# Shaping a minibinder against N-alpha-acetyltransferase 30

Our target is N-alpha-acetyltransferase 30 from Saccharomycetales yeasts, an enzyme that acetylates the N-termini of proteins.

Target sequence: MSLITTIDGLPYHQFNVQDKNEFTQISHLISQHLSEPYSIYVYWYFLNTWPQYCYTVKHPQDASSIIGVIISKIEPHRDVRIRGYIGMLVIDPEFRGKGIASNLVKLTVQTMIERDGADEIMLETEVINEGALRLYEGLGFLRAKRLYRYYLNTHDAYRLILPITPKSHTRIAFLPPVAPTGLTTDNSI

The site combines a helix rich in aromatic residues with neighboring loops and strands. Against it we place a 63-residue binder with two helices.

Starting design: QFDSRDELRSLLRQAAIKRFIKQVDRAFEEYEEKGNFDEEDKKRALKKMRERMEEYDDFMDEF

Predicted complex (target, then binder):
């Protein structure tokens, strides 16, 4: 039920809401590898509401140990589009550089498109996080906005959006319709 | 690049984030304080958290 696939000998699982210890393992991974852990209870909410968009990677020699996690949600945005949101992505440092983060994001993106018809997928990341920017931009995410002092540590964020369909906010915002006469758009009622 | 409106937006966002975190923590503490959880208690906690998240998302969507 929980195993989705095996890639390069690593098992990828969907979060099992019935396994009372999986939240504890995920919480441990998040707190151990972040310098300023945020409220874990936000992720508890995601895990219990969208378990189908929360994936884990197990240690190849110890199936009771989680070495990577992605926590995501999907819901309507402004009643216009269906928006996926990636809330957390953490890989154990000893397992970085093996494409695990990329595999987790690809699995999430593919599932959001196929299962729920996502029109776009959005996230925030620190502007100084060059590794995250390379990862997401390499998968086609665009820098939609820079958010001044977004984080409590006062760092700026980039909002990154992967446009999937014409309903995506990024595509609509950057590509105004061409009028038959070639005039610029004027929003009068 | 950034002006006084951006500074005000940042201050409002920071206050909203701190308030949101406290509200989520309180909702979970109330759930946890019962000590004997059932599915109705979990559903009630999730409903409270959903309401807080929706309010937060609506507020932050203006930024």
């Amino acid at each position: 039920m929980s195993l989705i696939t095996t890639i390069d000998g690593l098992p990828y699982h969907q979060f099992n809401v019935q396994d009372k210890n999986e939240f504890t393992q995920i919480s441990h991974l998040i707190s151990q590898h972040l310098s300023e852990p945020y409220s874990i209870y936000v992720y508890w909410y995601f895990l219990n509401t969208w378990p189908q968009y929360c994936y884990t990677v197990k240690h190849p020699q110890d199936a009771s140990s989680i070495i990577g996690v992605i926590i995501s949600k999907i819901e309507p945005h402004r009643d216009v589009r269906i928006r996926g949101y990636i809330g957390m992505l953490v890989i154990d440092p000893e397992f970085r550089g093996k494409g695990i983060a990329s595999n987790l994001v690809k699995l999430t993106v593919q599932t959001m498109i196929e299962r729920d018809g996502a029109d776009e997928i959005m996230l925030e990341t620190e502007v100084i996080n060059e590794g995250a920017l390379r990862l997401y931009e390499g998968l086609g995410f665009l820098r939609a906005k820079r958010l001044y002092r977004y984080y409590l540590n006062t760092h700026d964020a980039y909002r990154l959006i992967l446009p999937i369909t014409p309903k995506s906010h990024t595509r609509i915002a950057f590509l105004p319709p061409v009028a038959p006469t070639g005039l610029t758009t004027d929003n009068s009622i | 690049q950034f002006d006084s409106r951006d500074e005000l937006r940042s201050l409002l966002r920071q206050a909203a984030i701190k308030r949101f975190i406290k509200q989520v923590d309180r909702a979970f503490e109330e759930y946890e304080e019962k000590g004997n959880f059932d599915e109705e208690d979990k559903k009630r906690a999730l409903k409270k958290m959903r309401e807080r998240m929706e309010e937060y998302d609506d507020f932050m969507d203006e930024f």

Keep three target regions in mind: the helix from Y41 to T49 with the P37–S39 loop before it, the R146–L152 stretch, and a charged patch around K73 and R78.

Every structure here is a prediction, and the binding outcomes are computed from those structures, never measured. We compare each mutant with the parent, meaning the best design so far.

## 1. K18V and L46Q

We begin with binder K18, which rests on target L152, and binder L46, which lies against target W44, Y45 and N48.

Computed binding goes down sharply, and no reliable pose emerges. A polar glutamine probably suits those aromatic rings poorly, though either mutation could be responsible.

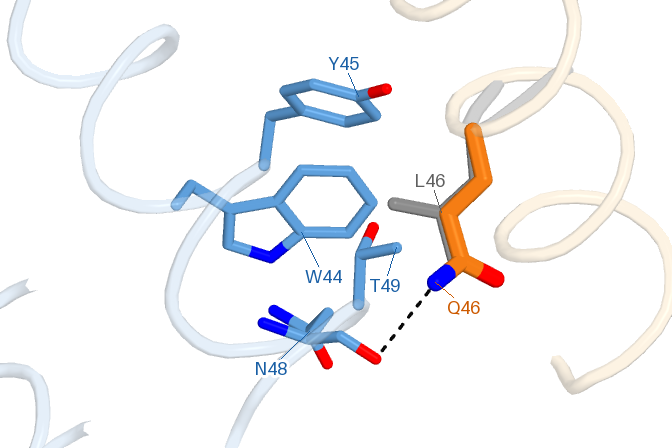
L46Q beside target W44, Y45, N48 and T49, with the old side chain gray, the new one orange and the target's residues blue. In every panel, a dashed line is a polar contact in that particular model; only those that persist from model to model count as bonds in the text.

## 2. R13N and Y31K

Binder R13 hydrogen-bonds to the backbone of target Y148 and leans on Y150. Binder Y31 touches target W44.

The result is a large drop in computed binding, with the binder's placement uncertain. Asparagine may be too short, or lysine a poor substitute for a ring; we cannot separate the two.

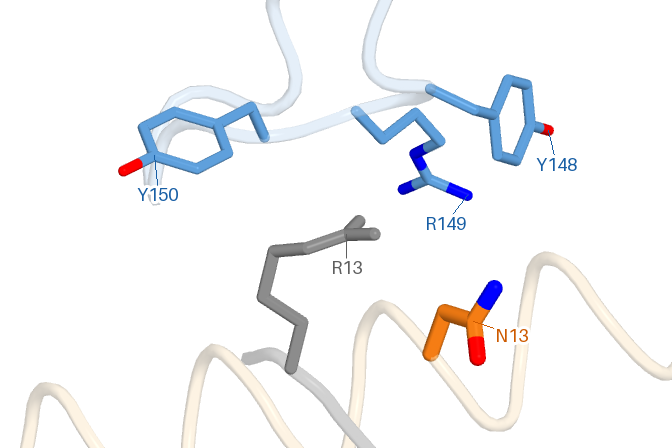
R13N near target Y148, R149 and Y150.

## 3. R13W and Q14L

Now binder R13, with its grip on target Y148 and Y150, changes alongside Q14, which hydrogen-bonds to the target backbone at R149 and Y151 and touches L152.

Computed binding holds about level. Binder W13 lies on target Y150 and bonds to its backbone, while L14 keeps only the L152 contact. New packing elsewhere, on target P37, V42 and W44, may offset the lost bonds. We keep the parent.

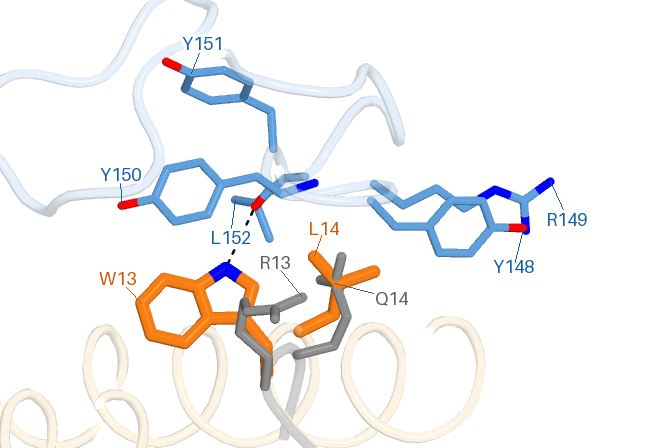
R13W and Q14L along target Y148 to L152.

## 4. M49R

Binder M49 nestles against target W44 and Y45.

With arginine there, computed binding goes down steeply and the model finds no convincing pose. The likely problem is a bulky, charged group forced into a nonpolar contact.

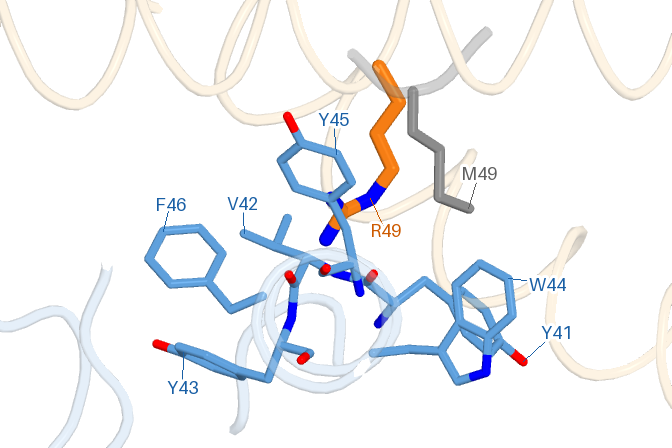
M49R beside the target helix from Y41 to F46.

## 5. D25V and R50F

Binder D25 hydrogen-bonds to target S39 and sits against Y41, while binder R50 lies along target Y45.

Down goes computed binding, and the binder shifts to a different pose. Its V25 only grazes target Y41, and its F50 spreads over Y41, V42 and Y45. The added nonpolar contact apparently fails to compensate for the shift and the missing hydrogen bond.

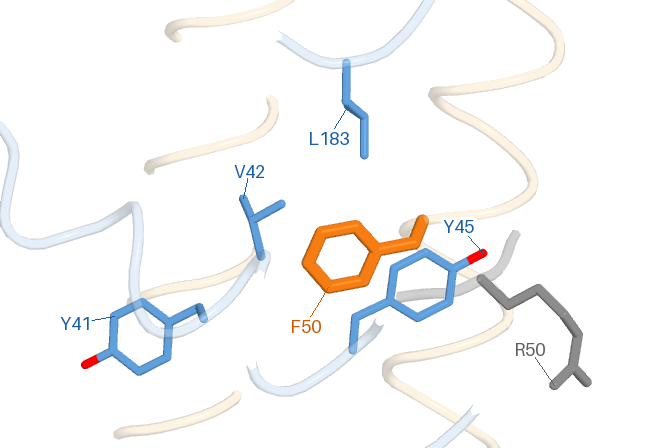
R50F with target Y41, V42 and Y45.

## 6. Q14H

Recall that binder Q14 bonds to the backbone of target R149 and Y151 and touches L152.

Computed binding goes up. Histidine preserves all of that and adds packing against target Y151, so its polar ring plausibly does two jobs at once. This mutant becomes the parent.

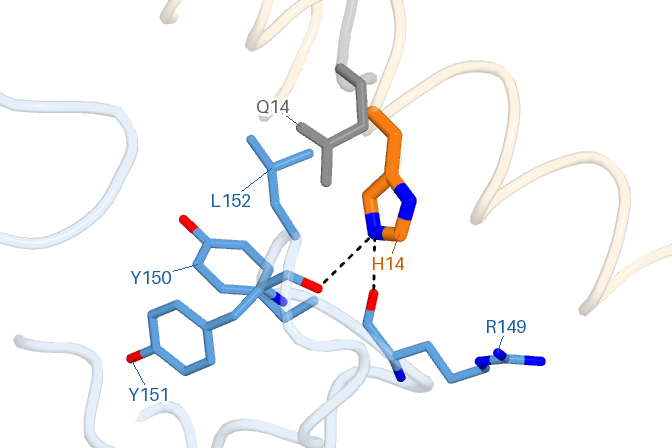
Q14H beside target R149, Y150, Y151 and L152.

## 7. F28V and M49W

In this parent, binder F28 covers target Y41 and W44, and binder M49 meets target Y41 and Y45.

The pair sends computed binding far down, leaving no trustworthy pose. Both replacements are hydrophobic, so shape is the suspect: valine may leave a gap, and tryptophan may crowd the helix.

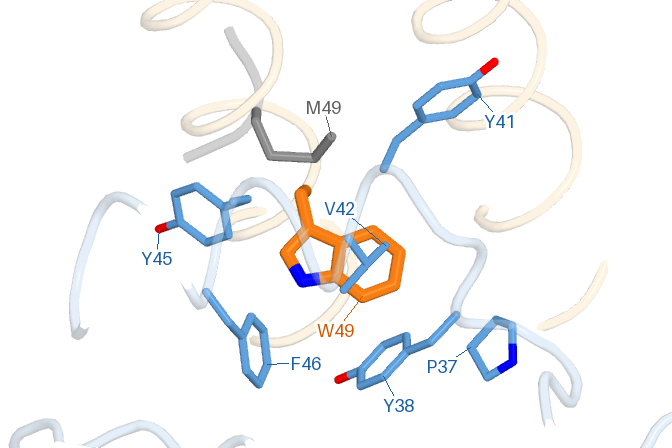
M49W near target Y41, V42, Y45 and F46.

## 8. I17Y and Y56D

Binder I17 touches target P37 and L152, and binder Y56 also rests on P37.

Computed binding goes down heavily, and the pose becomes uncertain. Both mutations alter the packing around that proline, one adding bulk and the other trading a ring for a charge. Either might be the cause.

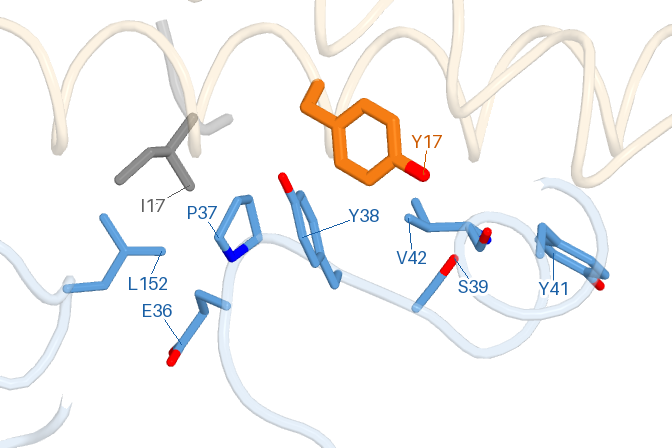
I17Y near target P37, Y38 and L152.

## 9. D3T

Binder D3 sits in the N-terminal loop, with no lasting contact to the target.

Here computed binding goes down. Threonine makes no lasting contact either, while distant binder Y31 loses touch with target W44. The contacts offer no clear link between these changes.

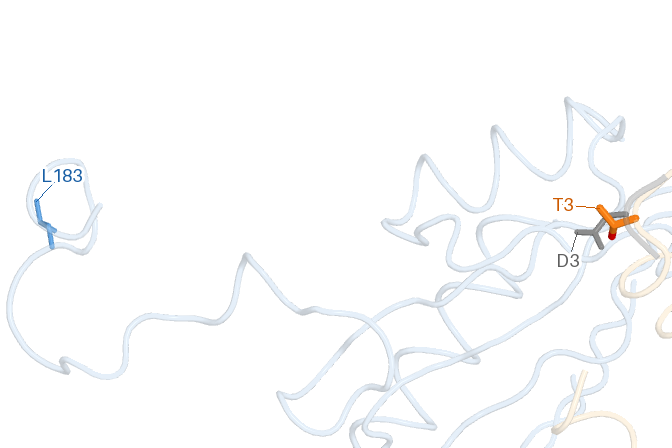
D3T with target L183.

## 10. Y56H

This time binder Y56, which rests on target P37, changes alone.

We see computed binding go down. Histidine finds no stable partner, suggesting that this smaller, more polar ring cannot maintain the packing against the loop.

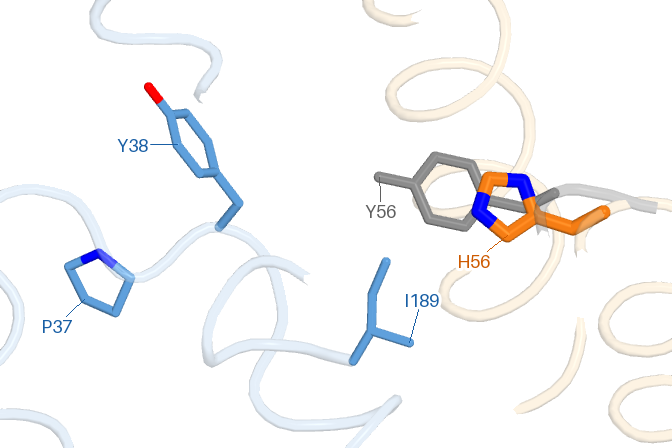
Y56H near target P37 and Y38.

## 11. M49F and M53F

Binder M49 contacts target Y41 and Y45, and binder M53 reaches target Y38, V42, Y45 and F46.

Computed binding goes down by a wide margin. Binder F49 exchanges target Y41 for W44, F53 loses Y38, and binder K42 comes off W44. Rigid rings may fit this surface less well than flexible methionines, though we cannot apportion the loss.

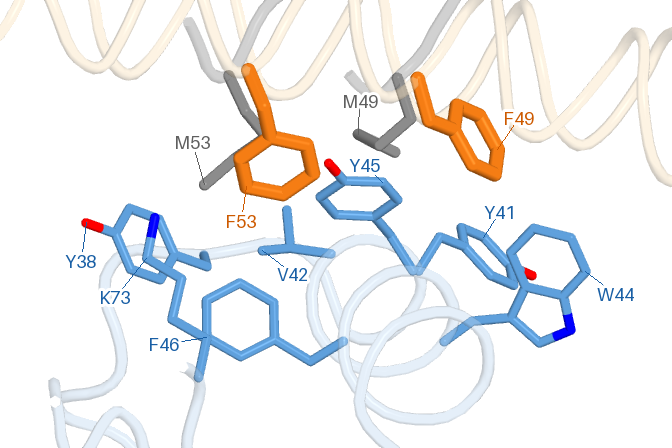
M49F and M53F among target Y38, Y41, V42, W44, Y45 and F46.

## 12. L46N

We return to binder L46 and its contacts with target W44, Y45 and N48.

Asparagine takes computed binding a long way down, with no dependable pose. Both amides tried here have fared badly, this one as a lone mutation, which suggests the spot needs a nonpolar side chain.

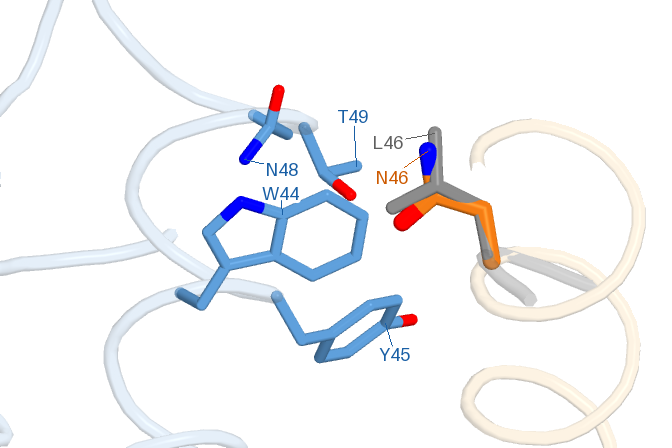
L46N beside target W44, Y45, N48 and T49.

## 13. I17M and I21V

Binder I17 and I21 both touch target P37, and I17 also reaches L152.

Together, these mutations make computed binding go up. Binder M17 and V21 now meet target Y38, and M17 retains L152. A flexible chain beside a smaller one may accommodate the loop better, but neither earns the credit alone. Both enter the parent.

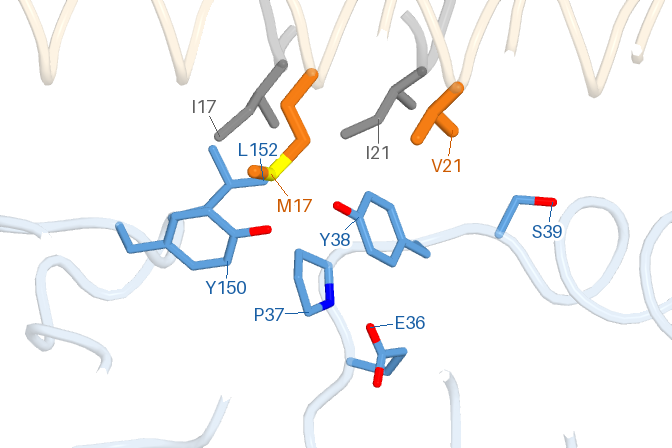
I17M and I21V near target P37, Y38, Y150 and L152.

## 14. F28Y and E29F

Binder F28 lies on target Y41 and W44, while its neighbor E29 has no regular partner on the target.

Up goes computed binding. Binder Y28 keeps both contacts, and F29 adds a ring against target Y41. Binder F20 and Y56 also pack against target Y38, although binder M60 leaves Y150. Broader aromatic packing may contribute, and we carry both mutations forward.

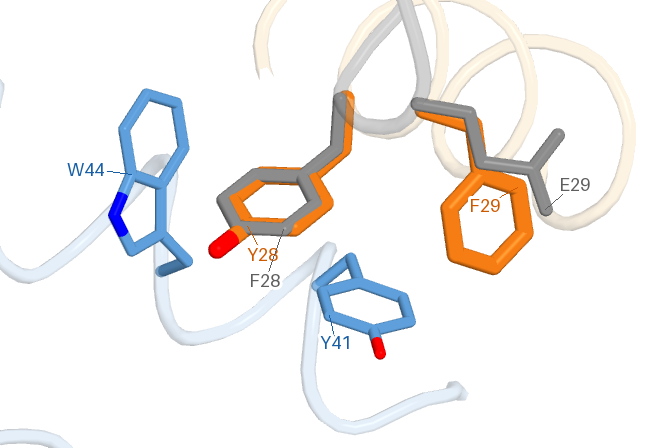
F28Y and E29F beside target Y41 and W44.

## 15. F2P and Y56H

Binder F2 lies against target R146 and Y148. Binder Y56 now packs against target Y38 and hydrogen-bonds to it.

For this mutant, computed binding goes down. Proline keeps only the Y148 contact, and histidine has no stable partner. Since Y56H was costly alone in an earlier parent, we cannot assume the proline is to blame.

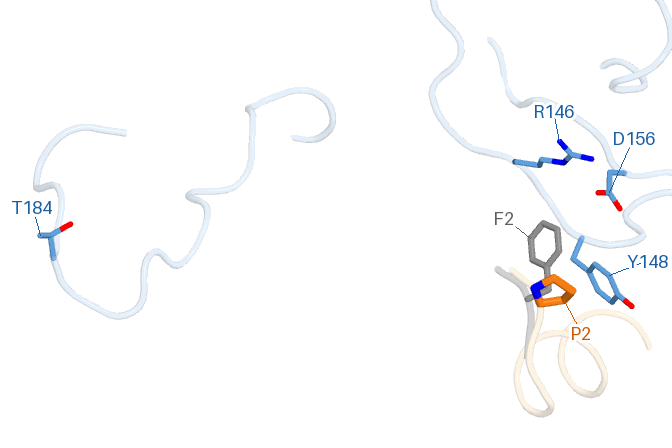
F2P near target R146 and Y148.

## 16. Y56H

Here the only mutation is at binder Y56, with its packing and hydrogen bond to target Y38.

Computed binding goes down. Histidine makes neither contact, and binder M17 trades target Y150 for Y38. In two different parents, then, tyrosine's longer reach to this loop seems to matter.

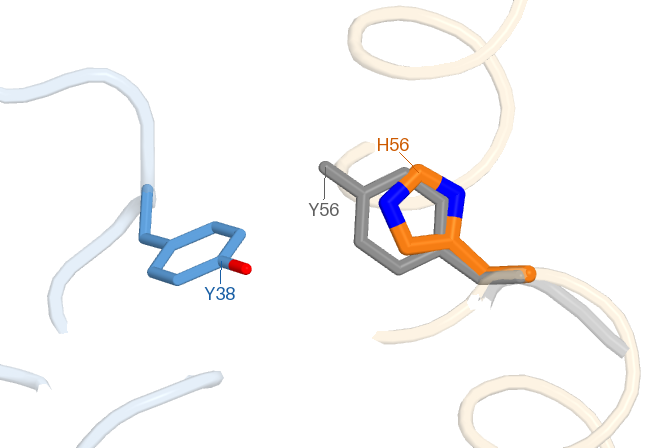
Y56H beside target Y38.

## 17. Y28F

Binder Y28 sits on target Y41 and W44. This mutation removes its hydroxyl and leaves F29 in place.

Computed binding goes down dramatically. Phenylalanine touches the same two residues, yet binder Y56 loses its hydrogen bond to target Y38. The hydroxyl appears important in this parent, but the local contacts do not tell us why.

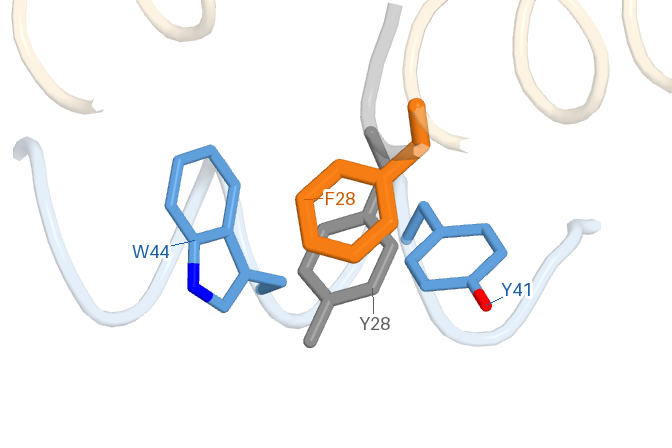
Y28F beside target Y41 and W44.

## 18. H14V and D57Y

Binder H14 bonds to the backbone of target R149, Y150 and Y151, and packs against Y151 and L152. Binder D57 forms a salt bridge with target K73, close to the like-charged E75.

The change drives computed binding far down. Valine merely brushes target R149 and L152, while binder Y57 gives up the salt bridge to touch target H77 and hydrogen-bond to R83. Two other contacts disappear: binder M17 with target Y150, and binder Y56's bond to Y38. Leucine at 14 was tolerated alongside W13, so lost backbone bonds may be only part of the explanation.

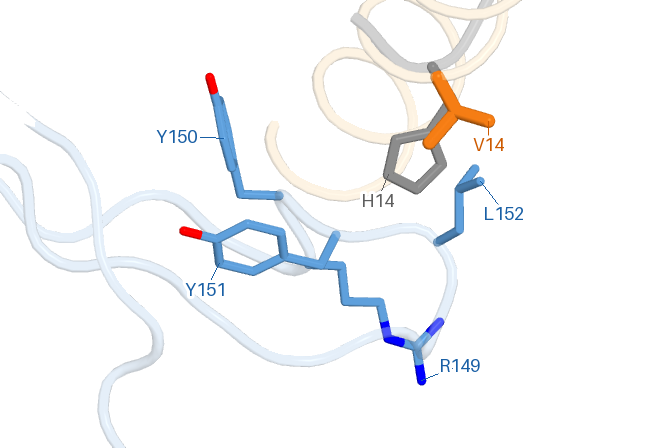
H14V beside target R149, Y150, Y151 and L152.

## What this target wants

The best design is mutant 14, carrying Q14H, I17M, I21V, F28Y and E29F. Its computed binding is far above the starting design's, and its interface is predicted with confidence.

Final design: QFDSRDELRSLLRHAAMKRFVKQVDRAYFEYEEKGNFDEEDKKRALKKMRERMEEYDDFMDEF

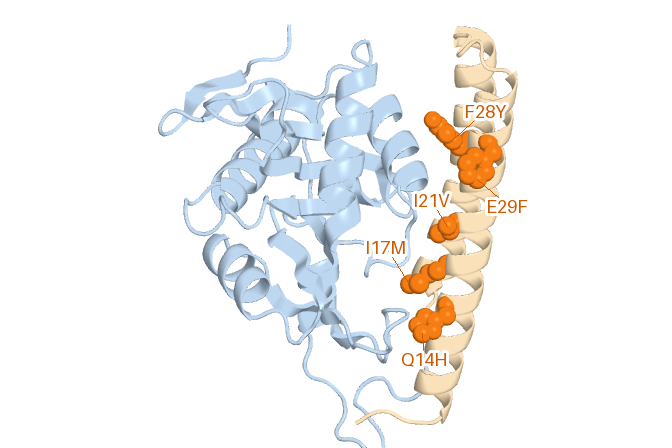
The final complex, with the target pale blue, the binder pale orange and side chains that differ from the start as orange spheres.

On the target's aromatic helix, the predictions favor well-fitted, largely nonpolar side chains. Binder L46, M49 and M53 cover target W44, Y45 and F46, while binder Y28 and F29 lie against target Y41. With phenylalanine at binder position 29, tyrosine is strongly preferred to phenylalanine at 28.

Along the target's R149–Y151 backbone, they favor histidine at binder position 14, which both hydrogen-bonds and packs. Around target P37 and Y38, they favor the binder's M17 and V21 as a pair, with tyrosine at 56. Binder R13, D25 and D57 retain polar links to target Y148, S39 and K73, though none was changed alone.

The predictions argue against an amide at binder position 46, arginine at 49 and histidine at 56. Large rings at 49 and 53 also fared poorly, though only in paired mutations. What this surface appears to reward is nonpolar contact of the right shape, with hydrogen bonds along the flanking loops.